The binder covered a stretch of β-strands and adjoining loops on the UPF0235 protein IPM54_15470 from Polyangiaceae, a surface that mixed serines and charged side chains with a few hydrophobic ones.

Target sequence: MSQPPNSLPGEWDRLEVSERAGAVRFSVHVRPRSSRSAIIGVRDGSLDVALTSPPAEGAANDELRKLLARAFEVTRRDVNIIVGLASRSKLIEINGITPALVRELLSKAKR

The binder was a nanobody (VHH), numbered here sequentially along its chain.

Starting sequence: QVQLQESGGGLVQPGGSLRLSCAASGTSSSLIFMGWYRQAPGKERELVASILANDDTKYAESVEGRFTISRDNVKNTLYLQMNSLKPEDTAMYYCRDILWDSWGQGTQVTVSS

Predicted complex (target, then binder):
């Protein structure tokens, strides 16, 4: 099976994903003012994400929730930024999925 | 899966300083999203300081300029440097790993003459 274009074998296994009370948590590092909105890969246990918006605006947080909702096949309401609303380092919580499902969905070539 | 243990509390005079330490252990002890919280008798636990993966920090207004959060990823330890201590800072201080939602047992800080 071919790997996603933006990752190496085993990269998604390096994402630190916790599970608590039917939800997952993982860290995101945002690369702002990029040419496109995309999941890049894993960096230091965090999901590396490019967004077109500046990092300190509500539009950037909406863009991030939209990107993650699409990638993880949930609604935007299911994607919560629980720490780091005004930071490029954000802690994400998603209800109703598991760490295994997170890694499975990332391994598909999602854009 | 992360175990946290605080130390460095004690009795100190107003104007004094203490440094709290929080040692992390466990299979996933990356210290990516960490915080110090405190609880005074009869009050709710409150956030004192937090540090994010990119080293961005945030402080409660009551401690800003006096307290400094930091971490040492080699020693897997979170710190809280507390300067210019006031009686109002008297509380049990707790370390938290926010990613894993883990808490330490707490260390008492008492500021009195």
């Amino acid at each position: 099976m071919s790997q996603p274009p933006n990752s190496l074998p085993g990269e998604w296994d390096r994402l630190e994903v916790s599970e608590r009370a039917g939800a997952v948590r993982f860290s995101v590092h945002v690369r702002p003012r990029s040419s496109r909105s995309a999941i890049i890969g894993v960096r230091d246990g965090s999901l590396d994400v490019a967004l077109t918006s500046p990092p300190a605006e509500g539009a950037a947080n909406d863009e991030l929730r939209k990107l993650l909702a699409r990638a993880f096949e949930v609604t935007r309401r299911d994607v919560n930024i629980i720490v780091g609303l005004a930071s490029r380092s954000k802690l994400i919580e998603i209800n109703g999925i598991t760490p295994a499902l997170v890694r499975e969905l990332l391994s598909k070539a999602k854009r | 899966q992360v175990q946290l243990q605080e130390s460095g509390g004690g009795l100190v005079q107003p104007g004094g300083s203490l440094r709290l330490s929080c040692a992390a252990s466990g299979t996933s002890s990356s210290l990516i999203f960490m915080g110090w919280y405190r609880q005074a008798p009869g009050k709710e636990r409150e956030l004192v300081a937090s540090i994010l993966a990119n080293d961005d920090t945030k402080y409660a207004e009551s401690v800003e300029g006096r307290f400094t959060i930091s971490r040492d990823n080699v020693k897997n330890t979170l710190y809280l440097q507390m300067n210019s201590l006031k009686p109002e800072d008297t509380a049990m201080y707790y370390c938290r790993d926010i990613l894993w939602d883990s808490w330490g047992q707490g260390t008492q800080v008492t500021v009195s003459s």

All structures and binding outcomes were computed, and none was measured.

## Step 1: p.Phe33Tyr

Phe33, in the binder's CDR1, lay against target Ser27, Val83, Ser89, Lys90 and Leu91. Introducing p.Phe33Tyr greatly decreased predicted affinity. No reliable complex emerged, so the cost of the added hydroxyl could not be traced to a contact.

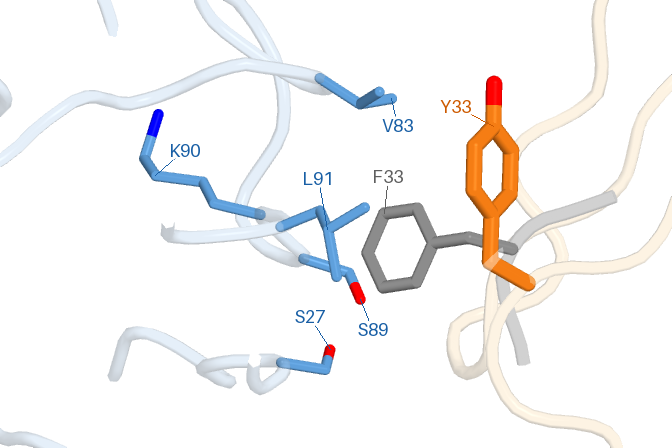
Binder p.Phe33Tyr beside target Ser27, Val83 and Leu91, with the old side chain gray, the new one orange and target residues blue. In every panel, a dashed line is a polar contact in that particular model; the text counts only contacts that most of the models share.

## Step 2: p.Asp56Thr

Asp56, in CDR2, formed a hydrogen bond with target Ser87. The binder bearing p.Asp56Thr was predicted to fall far short of the current lead, still the starting design. Its placement was uncertain. Threonine, shorter and uncharged, may have been a poor substitute for a carboxylate accepting a serine's hydrogen bond.

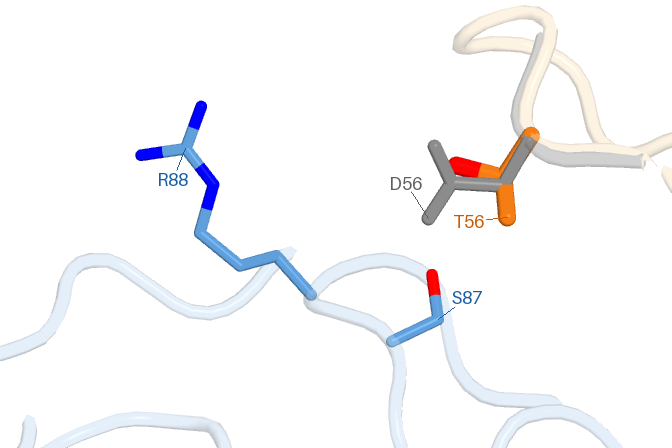
p.Asp56Thr overlaid on the earlier pose, near target Ser87 and Arg88.

## Step 3: p.Asn54His

Asn54, also in CDR2, hydrogen-bonded to target Ser87 and Ser89. Modelled binding strength for the p.Asn54His variant seemed lower than for the current lead. His54 instead met target His29, Arg43 and Asp44, while binder Ile98 and Leu99 lost their hold on target Val83 and Leu91, respectively. The larger ring probably did not fit between the serines, and new contacts elsewhere did not compensate.

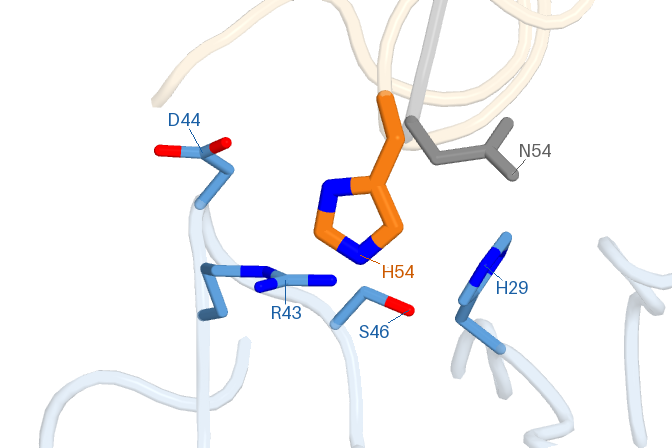
p.Asn54His near target His29, Arg43 and Asp44, with the old binder overlaid on the new pose.

## Step 4: p.Phe33Gln

The aromatic ring of binder Phe33 covered target Val83, Leu91 and their neighbours. After p.Phe33Gln, the binder was expected to bind more loosely. Gln33 hydrogen-bonded to target Ser27 and Ser89 and still touched Leu91, but both it and binder Ile98 lost Val83, and binder Asn54 lost its bonds to Ser89. The new polar contacts apparently did not repay these losses.

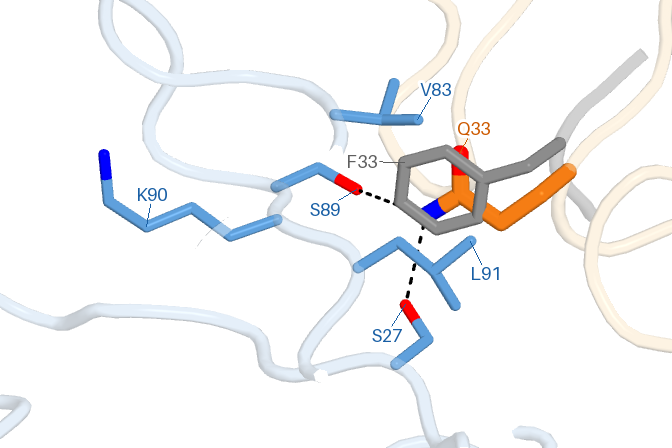
p.Phe33Gln among target Ser27, Val83, Ser89 and Leu91.

## Step 5: p.Phe33Leu

The edit p.Phe33Leu put a branched aliphatic group in place of the ring spanning target Ser27, Val83 and Leu91. When it was introduced, the prediction was much looser binding, with no dependable pose. Hydrophobicity alone seemed insufficient: leucine had neither phenylalanine's broad face nor glutamine's hydrogen bonds.

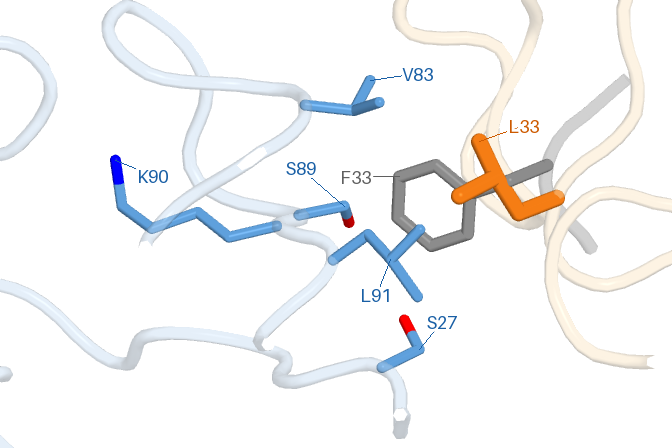
p.Phe33Leu beside target Ser27, Val83 and Leu91.

## Step 6: p.Asp56Phe and p.Leu99Ile

Binder Asp56 bonded to target Ser87, while Leu99, in CDR3, made a backbone hydrogen bond to Ser18 and rested on Arg25 and Leu91. With p.Asp56Phe and p.Leu99Ile in place, the binder badly underperformed the current lead in the prediction. It could not be placed with confidence. Phenylalanine lacked an acceptor for Ser87 and isoleucine moved a branch next to the backbone, but their effects were inseparable.

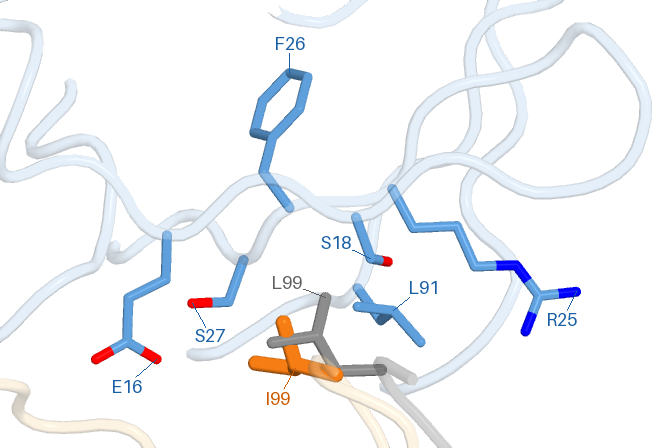
p.Leu99Ile near target Ser18, Arg25 and Leu91.

## Step 7: p.Leu52Glu

Leu52, in CDR2, only grazed target Val83, Gly84, Ser87 and Ser89. Introducing p.Leu52Glu sharply decreased computed affinity. No convincing complex was found. One possible reason was that a carboxylate beside this uncharged patch would shed water without gaining a charged partner.

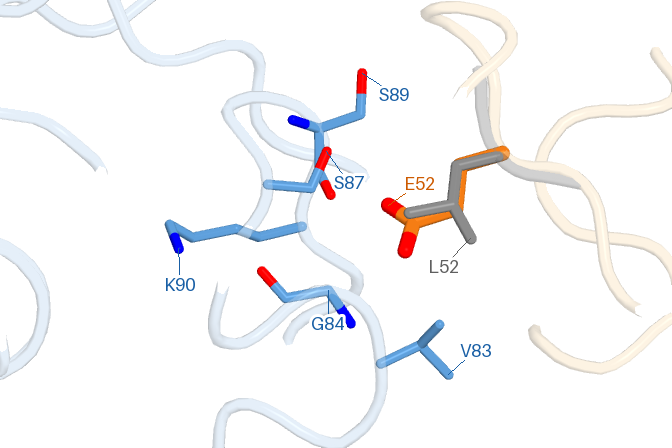
p.Leu52Glu overlaid on the earlier pose, near target Val83, Gly84, Ser87 and Ser89.

## Step 8: p.Asn54Gln

The amide of binder Asn54 linked target Ser87 and Ser89. The binder bearing p.Asn54Gln was predicted to underperform the current lead. Gln54 lay against target His29 and bonded to neither serine, and binder packing on Val83, Ser89 and Leu91 diminished. Since the amide was retained, the extra methylene was the likely problem.

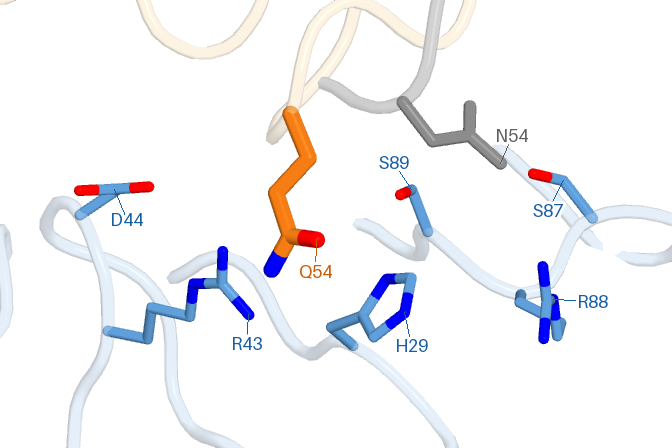
p.Asn54Gln with target His29, Ser87 and Ser89.

## Step 9: p.Ala53Met

Ala53, in CDR2, made only faint contact with target Ser27 and Ser89. Predicted binding strength for the p.Ala53Met variant was far below that of the current lead. Met53 reached target His29 and Asp44, but neighbouring Asn54 lost its backbone hydrogen bond to Ser89. The long side chain may have displaced CDR2, although these changes hardly explained so large a drop.

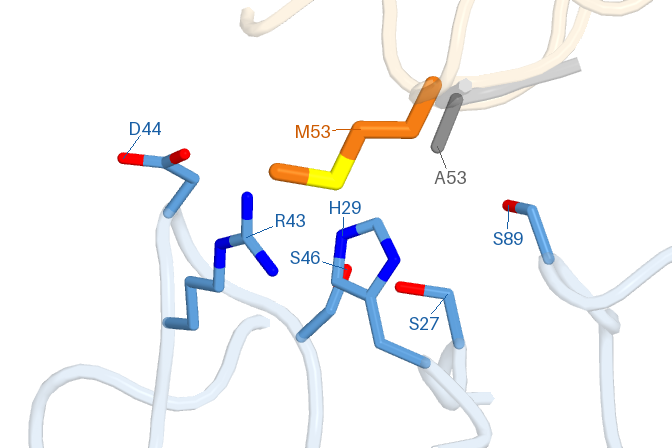
p.Ala53Met near target His29, Asp44 and Ser89.

## Step 10: p.Ile32Tyr

Ile32, in CDR1, brushed target Glu16, Ser27, Asp44 and Ser46. After p.Ile32Tyr, the binder was expected to bind more tightly, and the variant became the current lead. Tyr32 lay against Asp44 and hydrogen-bonded to its backbone. Its reach and polar tip probably suited a loop that isoleucine had scarcely engaged.

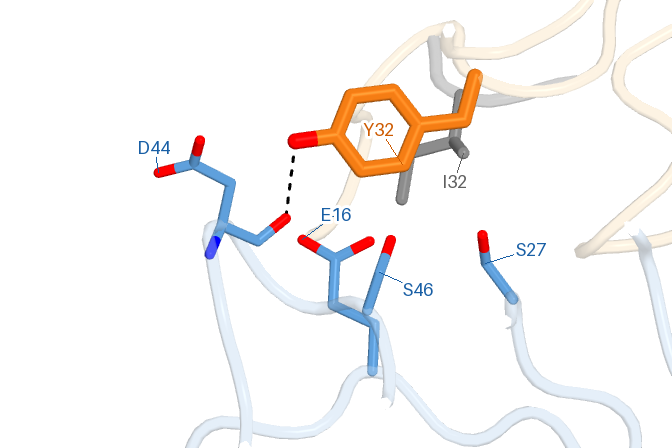
p.Ile32Tyr near target Glu16, Ser27, Asp44 and Ser46.

## Step 11: p.Asp56Tyr

Binder Asp56 still held its hydrogen bond to target Ser87. When p.Asp56Tyr was introduced, the calculation pointed to much looser binding. The pose was again unreliable. Tyrosine, like threonine, offered a hydroxyl, which suggested that this site needed aspartate's charge or geometry beyond mere polarity.

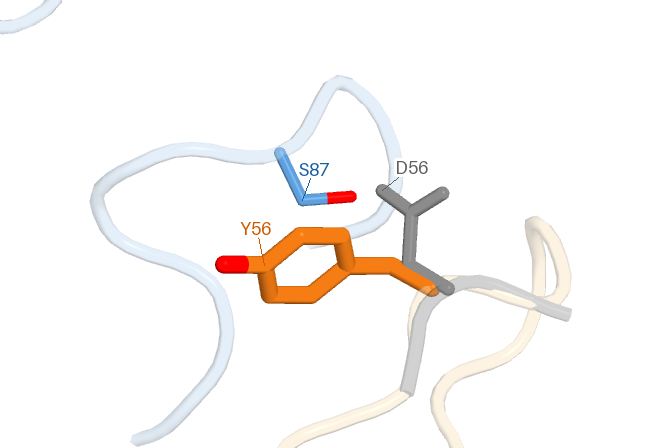
p.Asp56Tyr overlaid on the earlier pose, beside target Ser87.

## Step 12: p.Phe33Tyr and p.Asn54Asp

Binder Phe33 covered the patch around target Val83 and Leu91, and Asn54 bonded to Ser87 and, through the backbone, Ser89. With p.Phe33Tyr and p.Asn54Asp in place, the binder underperformed the current lead in the model. Tyr33 kept the ring's packing and added hydrogen bonds to Ser27 and the Lys90 backbone, so tyrosine could be accommodated in this setting. Asp54 bonded to Ser89, but both it and binder Asp56 lost Ser87. Repulsion between the two carboxylates was plausible, though neither edit could be blamed alone.

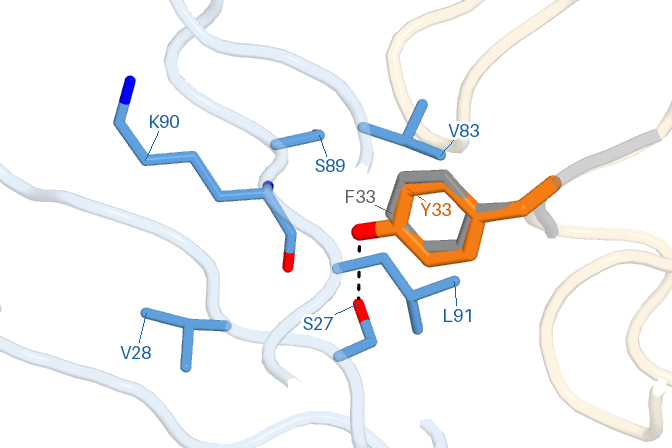
p.Phe33Tyr among target Ser27, Val83, Lys90 and Leu91.

## Step 13: p.Asp101Asn

Asp101, in CDR3, formed a salt bridge with target Arg20. Introducing p.Asp101Asn greatly decreased predicted affinity. Asn101 still touched Arg20, but the salt bridge was gone, and a new hydrogen bond from binder Ser28 to target Glu16 did not make up for it. The two side chains were similar in shape, so charge probably mattered most.

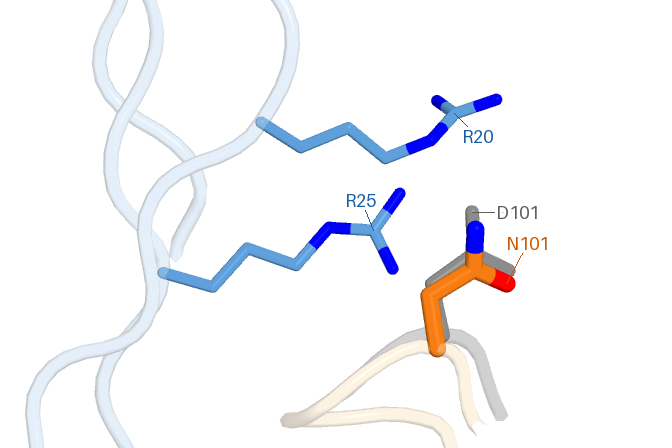
p.Asp101Asn beside target Arg20 and Arg25.

## Step 14: p.Ser30Arg

Ser30, in CDR1, hardly reached target Glu16. The binder bearing p.Ser30Arg was predicted to outperform the current lead, and replaced it, keeping Tyr32. Arg30 lay against Glu16 and Asp44, forming a salt bridge with the first and a hydrogen bond to the backbone of the second. A long, positive side chain appeared to complement this acidic edge.

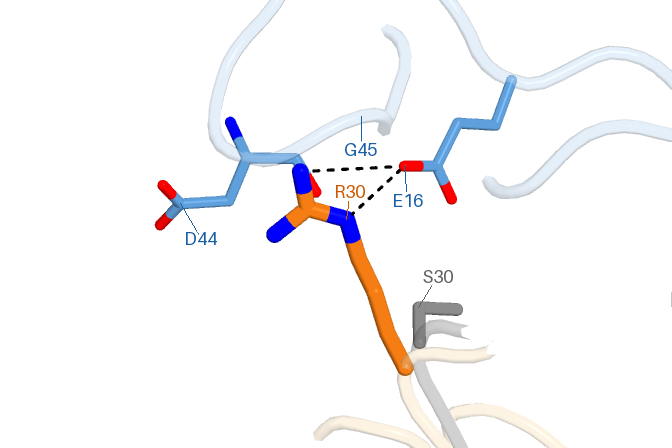
p.Ser30Arg near target Glu16, Asp44 and Gly45.

## Step 15: p.Trp100Leu

Trp100, in CDR3, rested on target Val17 and Ser18. Computed binding strength for the p.Trp100Leu variant seemed lower than for the current lead. Leu100 only skimmed Ser18, and adjacent Leu99 lost its packing on target Arg25 and Phe26. The large indole had probably both covered the strand and steadied its neighbour.

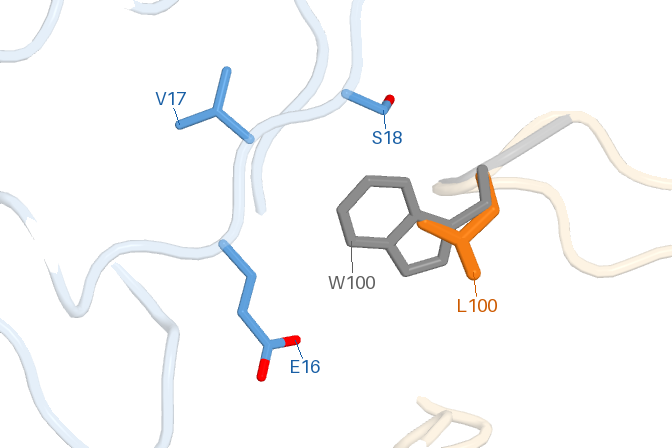
p.Trp100Leu near target Glu16, Val17 and Ser18.

## Step 16: p.Phe33Gln and p.Ile98Trp

Binder Phe33 and Ile98, the latter in CDR3, both touched target Val83 and Leu91, and Ile98 made a backbone hydrogen bond to Arg25. After p.Phe33Gln and p.Ile98Trp, the binder was expected to bind more tightly, and both edits joined the current lead.

Gln33 hydrogen-bonded to Ser27 and Ser89 while touching Val83 and Leu91. Trp98 kept the Arg25 bond and the Val83 contact. Target Glu16 lost its salt bridge with binder Arg30 but engaged Ser29 and Tyr32, and binder Asn54 lost its backbone bond to Ser89. Glutamine alone had fared worse in step 4, so tryptophan may have restored bulk that it gave up. However, Trp98 was never tried alone, and CDR1 had also changed since then.

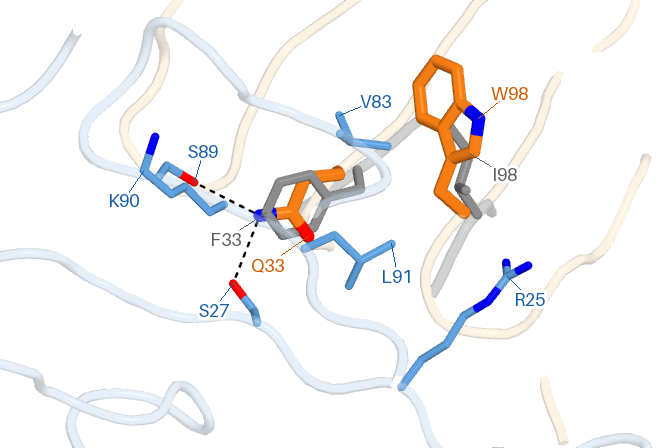
p.Phe33Gln and p.Ile98Trp with target Arg25, Ser27, Val83, Ser89 and Leu91.

## Step 17: p.Leu99Ile and p.Asp101Asn

Binder Leu99 now contacted target Ser18, Arg25, Phe26 and Leu91, and Asp101 formed salt bridges with both Arg20 and Arg25. When p.Leu99Ile and p.Asp101Asn were introduced, the prediction was far looser binding, without a trustworthy pose. Losing the charge could have sufficed, given step 13, so isoleucine's share remained unknown.

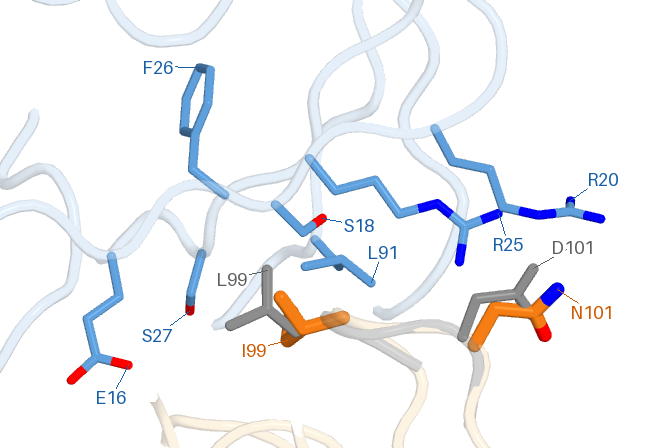
p.Leu99Ile and p.Asp101Asn overlaid on the earlier pose, near target Ser18, Arg20, Arg25 and Leu91.

## What the predictions favored

The best design came from step 16 and carried p.Ser30Arg, p.Ile32Tyr, p.Phe33Gln and p.Ile98Trp. It had a confidently modelled interface and was predicted to bind far better than the starting nanobody.

Final sequence: QVQLQESGGGLVQPGGSLRLSCAASGTSSRLYQMGWYRQAPGKERELVASILANDDTKYAESVEGRFTISRDNVKNTLYLQMNSLKPEDTAMYYCRDWLWDSWGQGTQVTVSS

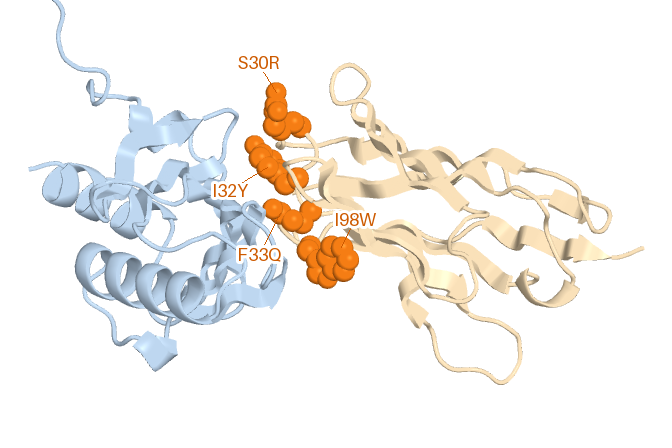
The final complex, with the target pale blue, the binder pale orange and side chains changed from the start as orange spheres.

The predictions favored long side chains with polar tips, Arg30 and Tyr32, facing target Glu16 and Asp44. Over target Val83 and Leu91, they favored retaining aromatic bulk, either as Phe33 or as Trp98 paired with a Gln33 that bonded to the nearby serines. The target's Ser87–Ser89 segment was best served by compact Asn54 and Asp56. In CDR3, the preferred arrangement kept Leu99 against the strands, a large Trp100 over target Ser18 and a negative Asp101 facing Arg20 and Arg25.

The changes to avoid, by the same predictions, were a charge at binder position 52, larger residues at 53 or 54, threonine or tyrosine at 56, leucine at 33 or 100, and loss of the charge at 101. Tyrosine at 33 and isoleucine at 99 appeared only in poorer designs, although the isoleucine was never tested alone.